# Shaping a nanobody against an ABC transporter protein

The surface this nanobody covers has three parts: a helical stretch rich in charged side chains, a largely hydrophobic patch beside an exposed strand, and a loop studded with leucines. It belongs to a putative ABC transport system ATP-binding protein from Saccharopolyspora.

Target sequence: MSGGIPVSGGAVVSRVTKRFGRPGRETTALDSVDLRIAPGRFTTVIGAANSGKSVLMRCLAGLERPTSGAVFVEGTDLASLGELDLTEFRRERIGMLFQQSNLLPELTALDNVLLPFDIAGTRPDPALLEQVLDVLAVRDLLEQRPTRMSPSERHRIALARILAQQPDIVLADEPMKSLDAVTARHLLRILRRCCTEFGRTVVLFSADSTSAAYSDRIVSLKSGRVTNDQERPADCPCCPDGGVPEIA

Starting nanobody: QVQLQESGGGLVQAGGSLRLSCAASGGTFNSPIMGWFRQAPGKEREFVAASFWNLGSTYYADSVRGRFTISRDNAKNTVYLEMNSLKPEDTAVYYCAAYSPLGDYFFLEEEYGFWGQGTQVTVSS

In silico complex, binder last:
Amino acid sequence: MSGGIPVSGGAVVSRVTKRFGRPGRETTALDSVDLRIAPGRFTTVIGAANSGKSVLMRCLAGLERPTSGAVFVEGTDLASLGELDLTEFRRERIGMLFQQSNLLPELTALDNVLLPFDIAGTRPDPALLEQVLDVLAVRDLLEQRPTRMSPSERHRIALARILAQQPDIVLADEPMKSLDAVTARHLLRILRRCCTEFGRTVVLFSADSTSAAYSDRIVSLKSGRVTNDQERPADCPCCPDGGVPEIA
Amino acid sequence: QVQLQESGGGLVQAGGSLRLSCAASGGTFNSPIMGWFRQAPGKEREFVAASFWNLGSTYYADSVRGRFTISRDNAKNTVYLEMNSLKPEDTAVYYCAAYSPLGDYFFLEEEYGFWGQGTQVTVSS
């Protein structure tokens, strides 16, 4: 959609280096990382512990400033933003899904979805909200509290909270960790629907290479460097059920 | 202009209790979310608890759930952290923080715009 999408959609990581620690005792978490994330596509970044994948996600989210290099999200150089503008940009443009769903246990599922709007004193687009609730299949959950919900259900509510805010890009940090294989595949299919149903850019950060089967592009990160970057073949035998998942 | 000052830290034996206070000054205190974070020696600062003014809700890190209670006294512009059944692993500098009104990720320290200077809690075995 040319009229609704910025010319420089997606995200670009340009020669990003990130070091931590004091002079003489620095640890390099990212070492001149180059990465282009296409708008409206599902990219998986595969990396083990200490690969730098969490640091890369934080740089993309504007939660961590690179030591050198630049990060662009939807054409905006994050370094050009002061702290207040960066916080606003993150709120408006970037959704983040973490391993923990971080739902408030005292609130119903619906109240959790509406939480960002209640904090901001605003209201969601009602048509979009209805679509989000339908696609994520959470309508039956709306009056339940998180303690009565499965991990998959909690993640779907967390994702509903994110999508209702209309982010351009969704960054997911190990959201399937501690889920069984069936539940993990269900969540991965939902993340793919964020791209196909809502036109959002999705970046998944995972240590589990089997999760990459659900994405359009696979990037390998090791010791802070991109070691492989390739588009997933459309007809790969190891690919998950990628078509319409249920009976129409 | 919100200024935050923690107090109530100290040395306590394992199994004991402490109550931390965080007084807000420098203007009308109206942050929708107040949080506590802590930093143990050699570790990154981590989320402990958050209190949501308008919702009456609280959220706790798993490591402290059931042992710590966050509360607010809006008349005094003060947030409290009641810490019970303390363990040596709870030893840290505890920071009070006020949430940026534009954020919705209350567990991320980067979403908090105002911070206290911290108070030391030491739990001996």
């Amino acid at each position: 959609m040319s009229g609704g999408i910025p010319v420089s959609g997606g995200a670009v990581v340009s020669r990003v280096t990130k070091r931590f620690g004091r002079p003489g005792r620095e640890t390099t978490a990212l070492d001149s990382v180059d990465l282009r994330i296409a708008p409206g596509r599902f990219t998986t970044v595969i990396g083990a512990a200490n690969s730098g994948k969490s640091v890369l996600m934080r740089c993309l989210a504007g939660l961590e400033r690179p030591t050198s290099g630049a990060v662009f999200v939807e054409g905006t150089d994050l370094a050009s933003l002061g702290e207040l503008d960066l916080t606003e940009f993150r709120r408006e443009r970037i959704g983040m899904l973490f391993q923990q769903s971080n739902l408030l246990p005292e609130l119903t599922a619906l109240d959790n979805v509406l939480l960002p709007f209640d904090i901001a004193g605003t209201r969601p687009d009602p048509a979009l909200l209805e679509q989000v609730l339908d696609v994520l299949a959470v309508r039956d959950l709306l009056e339940q509290r998180p303690t009565r919900m499965s991990p998959s259900e909690r993640h779907r509510i967390a994702l509903a909270r994110i999508l209702a805010q209309q982010p351009d890009i969704v960054l997911a940090d190990e959201p399937m960790k501690s889920l069984d294989a069936v539940t993990a595949r269900h969540l991965l299919r939902i993340l793919r629907r964020c791209c196909t149903e809502f036109g959002r850019t999705v970046v998944l950060f995972s240590a589990d290479s089997t999760s990459a089967a659900y994405s359009d592009r696979i990037v390998s990160l090791k010791s802070g460097r991109v070691t492989n970057d390739q588009e997933r073949p459309a007809d790969c035998p190891c690919c998950p059920d990628g078509g319409v998942p249920e009976i129409a | 202009q919100v200024q935050l000052q923690e107090s109530g830290g100290g040395l306590v034996q394992a199994g004991g209790s402490l109550r931390l206070s965080c007084a807000a000054s420098g203007g009308t205190f109206n942050s929708p979310i107040m949080g506590w974070f802590r930093q143990a020696p050699g570790k990154e600062r981590e989320f402990v608890a958050a209190s949501f003014w308008n919702l009456g809700s609280t959220y706790y890190a798993d490591s402290v759930r059931g042992r710590f209670t966050i509360s607010r006294d809006n008349a005094k512009n003060t947030v409290y952290l009641e810490m019970n059944s303390l363990k040596p692993e709870d030893t840290a500098v505890y920071y009070c923080a006020a949430y940026s009104p534009l954020g919705d990720y209350f567990f991320l320290e980067e979403e908090y715009g105002f911070w206290g200077q911290g108070t030391q809690v030491t739990v001996s075995s």

All structures and outcomes here come from computation, not from experiment. Residues are numbered sequentially along each chain, without an antibody numbering scheme. Each step makes two replacements in the current lead, initially the starting nanobody, so neither can be judged alone.

## CDR3 at the helices, CDR2 at the loop

Step 1 tries S100L and L102I. The serine grazes target T87, while the leucine rests against target E88 and hydrogen-bonds to R91 through its backbone. The result is a large predicted loss. No reliable binding geometry emerges, so contacts cannot explain it.

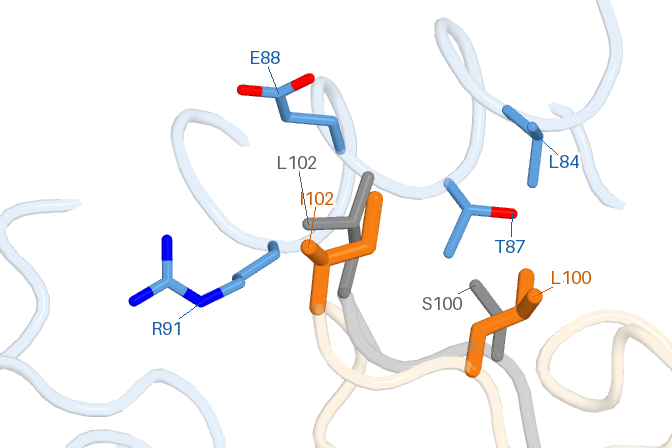
S100L and L102I near target T87, E88 and R91, with old side chains gray, new ones orange and target residues blue. In every panel, a dashed line is a polar contact in that particular model; some don't hold up in repeat predictions, and the text doesn't count them.

Step 2 pairs F52G with F107L. The first phenylalanine meets target L104, the second target F98 and N102. This variant scores far below the current lead and cannot be placed with confidence. Removing two aromatic rings may leave too little hydrophobic contact.

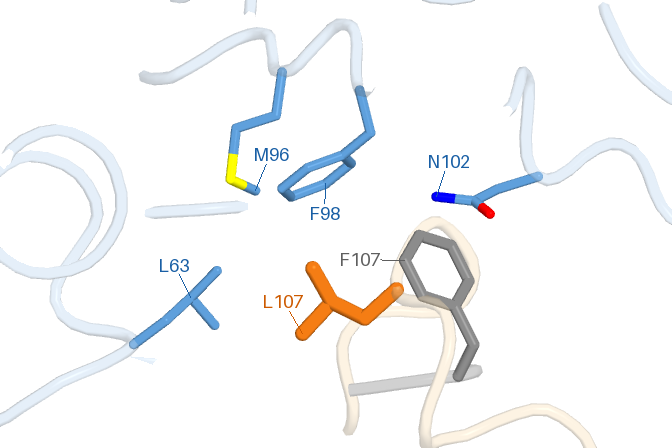
F107L beside target M96, F98 and N102.

Step 3 combines L102G, at the leucine facing target E88 and R91, with D104V, at an aspartate that touches target P116 and hydrogen-bonds to Q165. The pair is predicted to be helpful and enters the current lead. Glycine keeps the backbone bond to R91, and valine contacts target L115, P116 and R161. A nonpolar side chain plausibly suits this partly greasy spot better than a carboxylate, which is costly to bury.

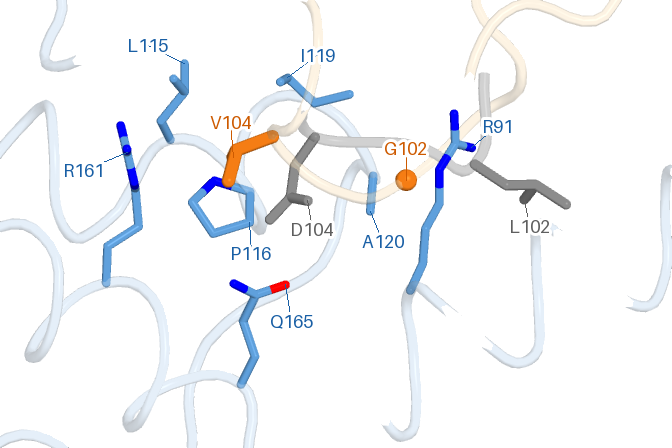
D104V and L102G among target R91, L115, P116, R161 and Q165.

Step 4 makes G102R and L108I. The glycine offers only its backbone bond, and the leucine lies against target L63, M96 and F98. Predicted binding is weaker. Arginine keeps the bond and reaches target A120, but isoleucine loses M96. Earlier branching may spoil the fit at 108, or the new positive charge may sit poorly near target R91.

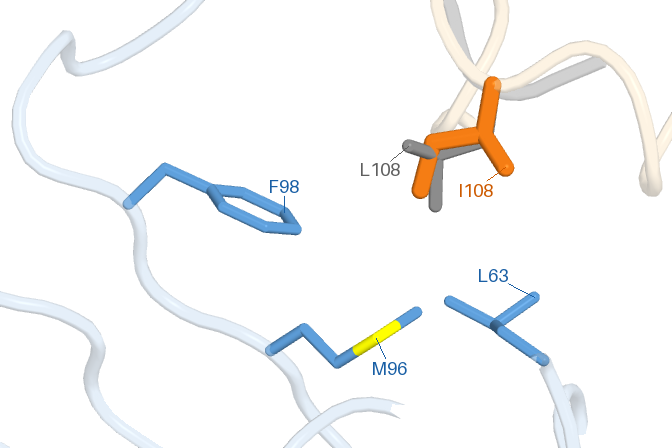
L108I against target L63, M96 and F98.

Step 5 tests Y59V with G102L. The tyrosine spans the target loop from N102 to P105 and hydrogen-bonds to N102, while the glycine bonds to target R91. The calculation strongly disfavors the pair. Leucine touches target E88 and R91 without that bond, and valine retains only target L104, probably being too short to cover the loop.

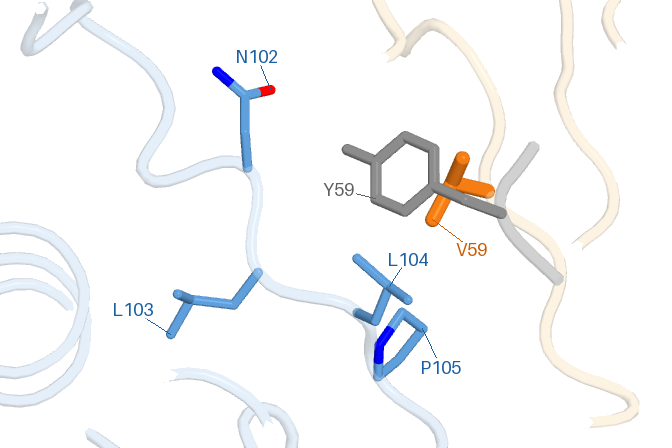
Y59V along target N102, L103, L104 and P105.

Step 6 introduces Y99F and S100R. The tyrosine leans on target R91, and the serine's backbone bonds to the same residue. This is a predicted gain, and both replacements are kept. Phenylalanine only brushes target I119, but arginine extends along target E83, L84 and T87, hydrogen-bonding to T87. Its reach and the nearby acidic E83 may help, as may a new bond from binder Y105 to the backbone of target I94.

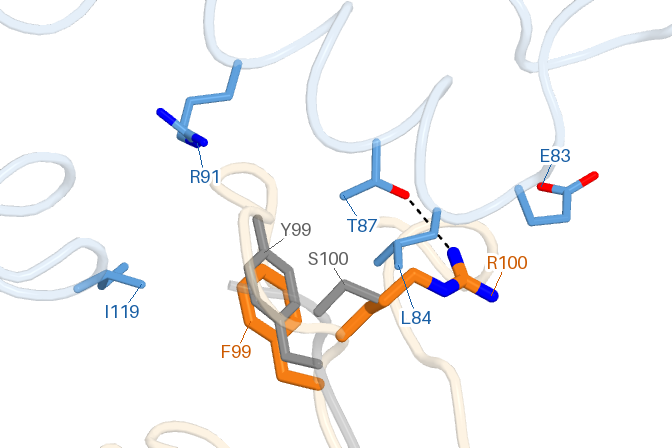
S100R and Y99F near target E83, L84, T87, R91 and I119.

## The hydrophobic patch and its rim

Step 7 makes F52S and E111A. The phenylalanine now covers target L104 and L115, and the glutamate forms a salt bridge with target R90. Predicted binding is much weaker. With no dependable model of the complex the cause is uncertain, though neither small side chain could readily fill its predecessor's role.

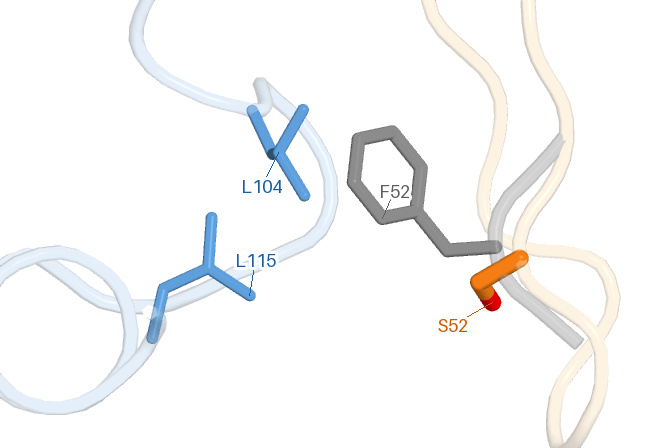
F52S near target L104 and L115, with the variant laid onto the earlier design's pose.

Step 8 brings in P101R and Y105S. The proline lightly touches target L84 and T87. The tyrosine lies on target M96 and hydrogen-bonds to the backbone of I94 and M96. The variant scores far below the current lead. Arginine gains a backbone bond to target R91, but serine scarcely reaches M96, suggesting that its hydroxyl falls short of the strand.

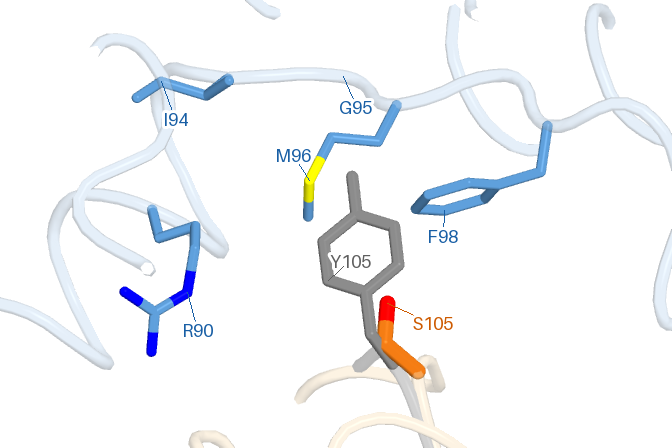
Y105S beside target I94, G95, M96 and F98.

Step 9 tries S57A and G102E. The serine skims target L104, E106 and L107, and the glycine still bonds to target R91. The calculation favors this pair, which joins the current lead. Alanine settles against E106 and L107, while glutamate trades the backbone bond for contact with target L84 and E88. Closer packing may explain it, since the glutamate forms no salt bridge.

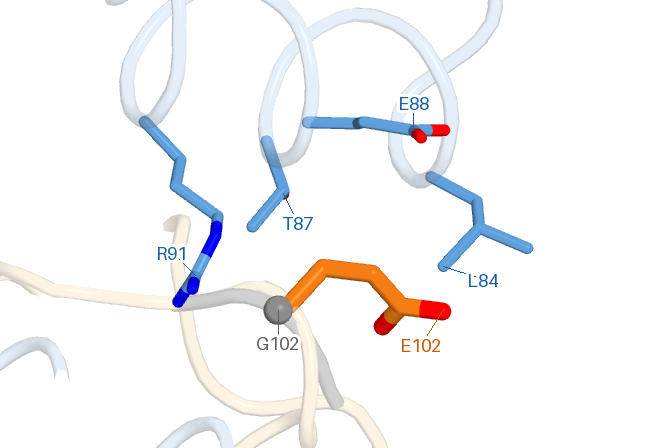
G102E among target L84, T87, E88 and R91.

Step 10 combines T58H and G103Q. The threonine makes two hydrogen bonds to target E106, and the glycine sits loosely by target T87, R91 and I119. A large predicted loss follows. Histidine keeps only the backbone bond. Glutamine presses against T87 and R91, perhaps crowding binder R100, which loses its E83 contact and T87 bond.

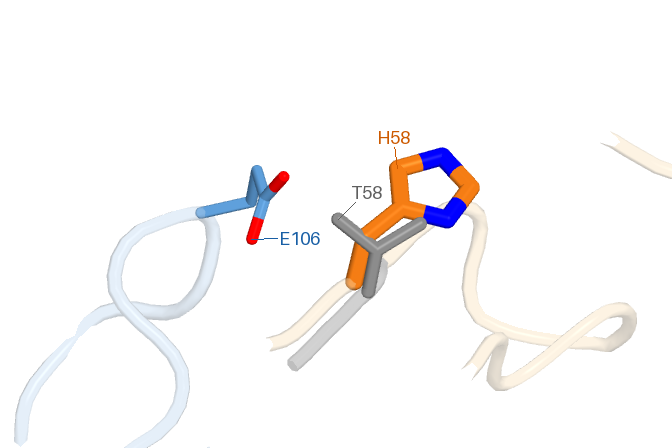
T58H beside target E106.

Step 11 swaps rings with F52Y and Y105H. The phenylalanine bridges target L104 and L115, and the tyrosine bonds to the target strand. The changes are predicted to be harmful. Y52 keeps only L115, and H105 touches target M96 without either hydrogen bond. Ring character alone seems insufficient, with size and polar group placement also mattering.

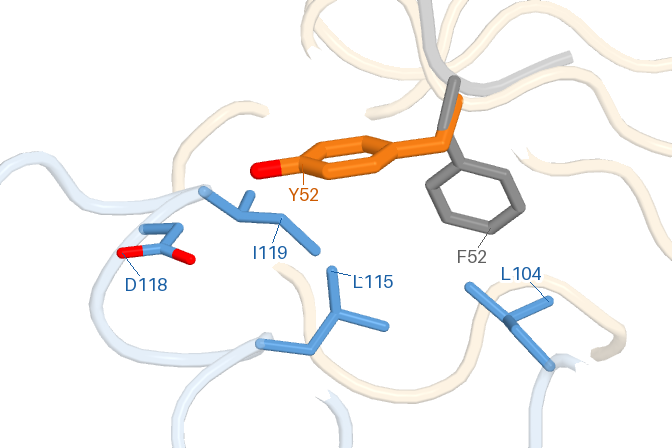
F52Y near target L104, L115, D118 and I119.

## CDR3 around the target's arginines

Step 12 pairs F107M with E111L. The phenylalanine contacts target F98 and N102, while the glutamate touches target T87 and pairs with R90. This design is heavily disfavored by the calculation. Methionine keeps only N102, and leucine meets target L63 instead. Losing both a ring contact and a salt bridge is the likely cost.

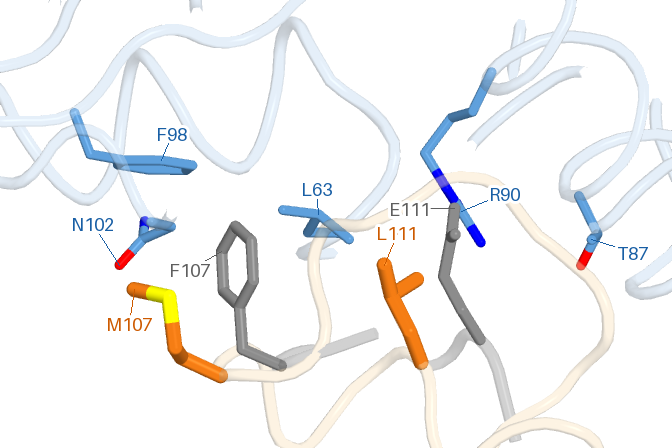
E111L and F107M among target L63, T87, R90, F98 and N102.

Step 13 shortens two side chains with R100S and E111D. The arginine touches target E83 and bonds to T87, though it sits near the positive R90, the glutamate's partner. The variant scores below the current lead. Serine makes no lasting contact, and aspartate keeps the salt bridge but loses the packing against T87 and R90. Length apparently matters along this helix.

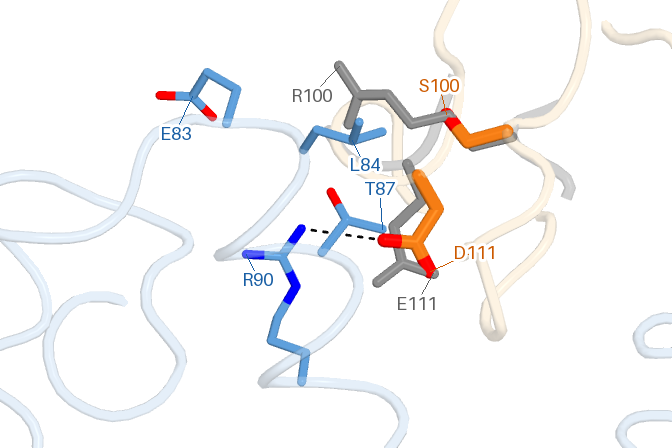
E111D and R100S near target E83, T87 and R90.

Step 14 restores two starting residues through A57S and E102L. The alanine contacts target E106 and L107, the glutamate target L84 and E88. Predicted binding is weaker. Leucine touches E88 and regains the R91 bond, but serine only skims the loop, and binder T58 loses its backbone bond to E106. A looser CDR2 may contribute.

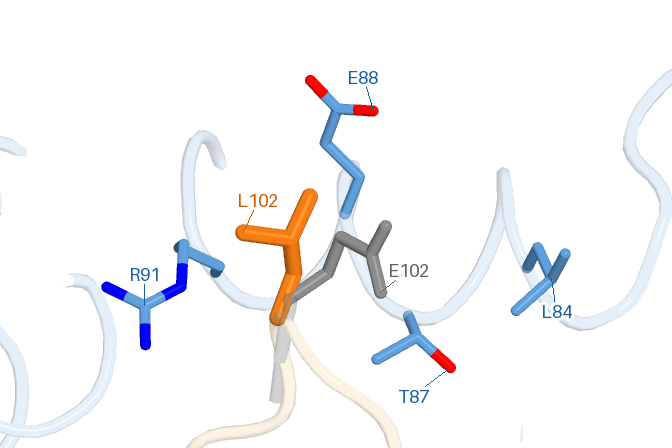
E102L among target L84, T87, E88 and R91.

Step 15 makes G103S and Y105N, at the glycine near target T87 and R91 and the tyrosine bonded to the strand. The pair is predicted to be very harmful. Asparagine loses both strand bonds and hardly meets target M96. Serine contacts R91, and binder R100 again loses E83 and T87 interactions, hinting that position 103 has little spare room.

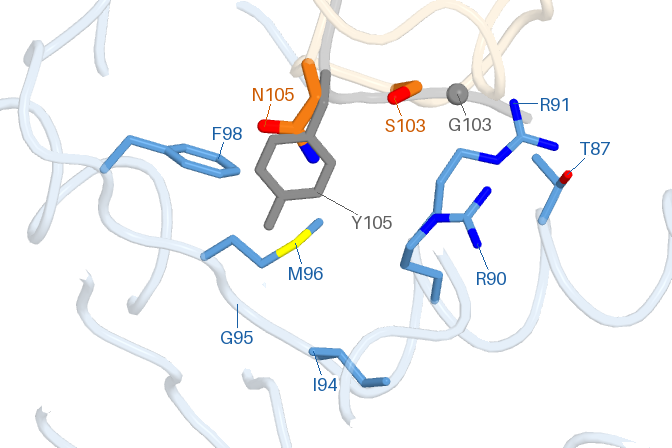
Y105N and G103S near target T87, R91, I94 and M96.

## The whole interface

The best design comes from step 9 and carries S57A, Y99F, S100R, G102E and D104V, with position 102 having begun as leucine. It scores far above the start, and its interface is modelled with confidence.

Final nanobody: QVQLQESGGGLVQAGGSLRLSCAASGGTFNSPIMGWFRQAPGKEREFVAASFWNLGATYYADSVRGRFTISRDNAKNTVYLEMNSLKPEDTAVYYCAAFRPEGVYFFLEEEYGFWGQGTQVTVSS

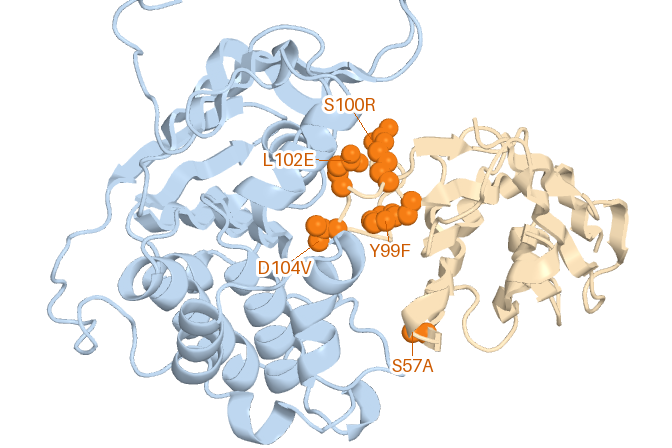
The final complex, with the target pale blue, the binder pale orange and side chains that differ from the start as orange spheres.

Allowing for the paired replacements, the predictions favor an aromatic core: binder F52 over target L104 and L115, Y59 along the loop at N102, Y105 bonded to the I94 and M96 backbone, and F107 against F98. Nonpolar A57, V104 and L108 fill in around it, and T58 bonds to target E106.

At the rim, they favor long charged side chains: binder R100 by target E83 and T87, E102 by L84, and E111 paired with R90. The untested E110 holds a salt bridge to target R58. The calculations argue against shrinking the core aromatics, adding a hydroxyl to F52, removing the charge at 111 or giving G103 a side chain.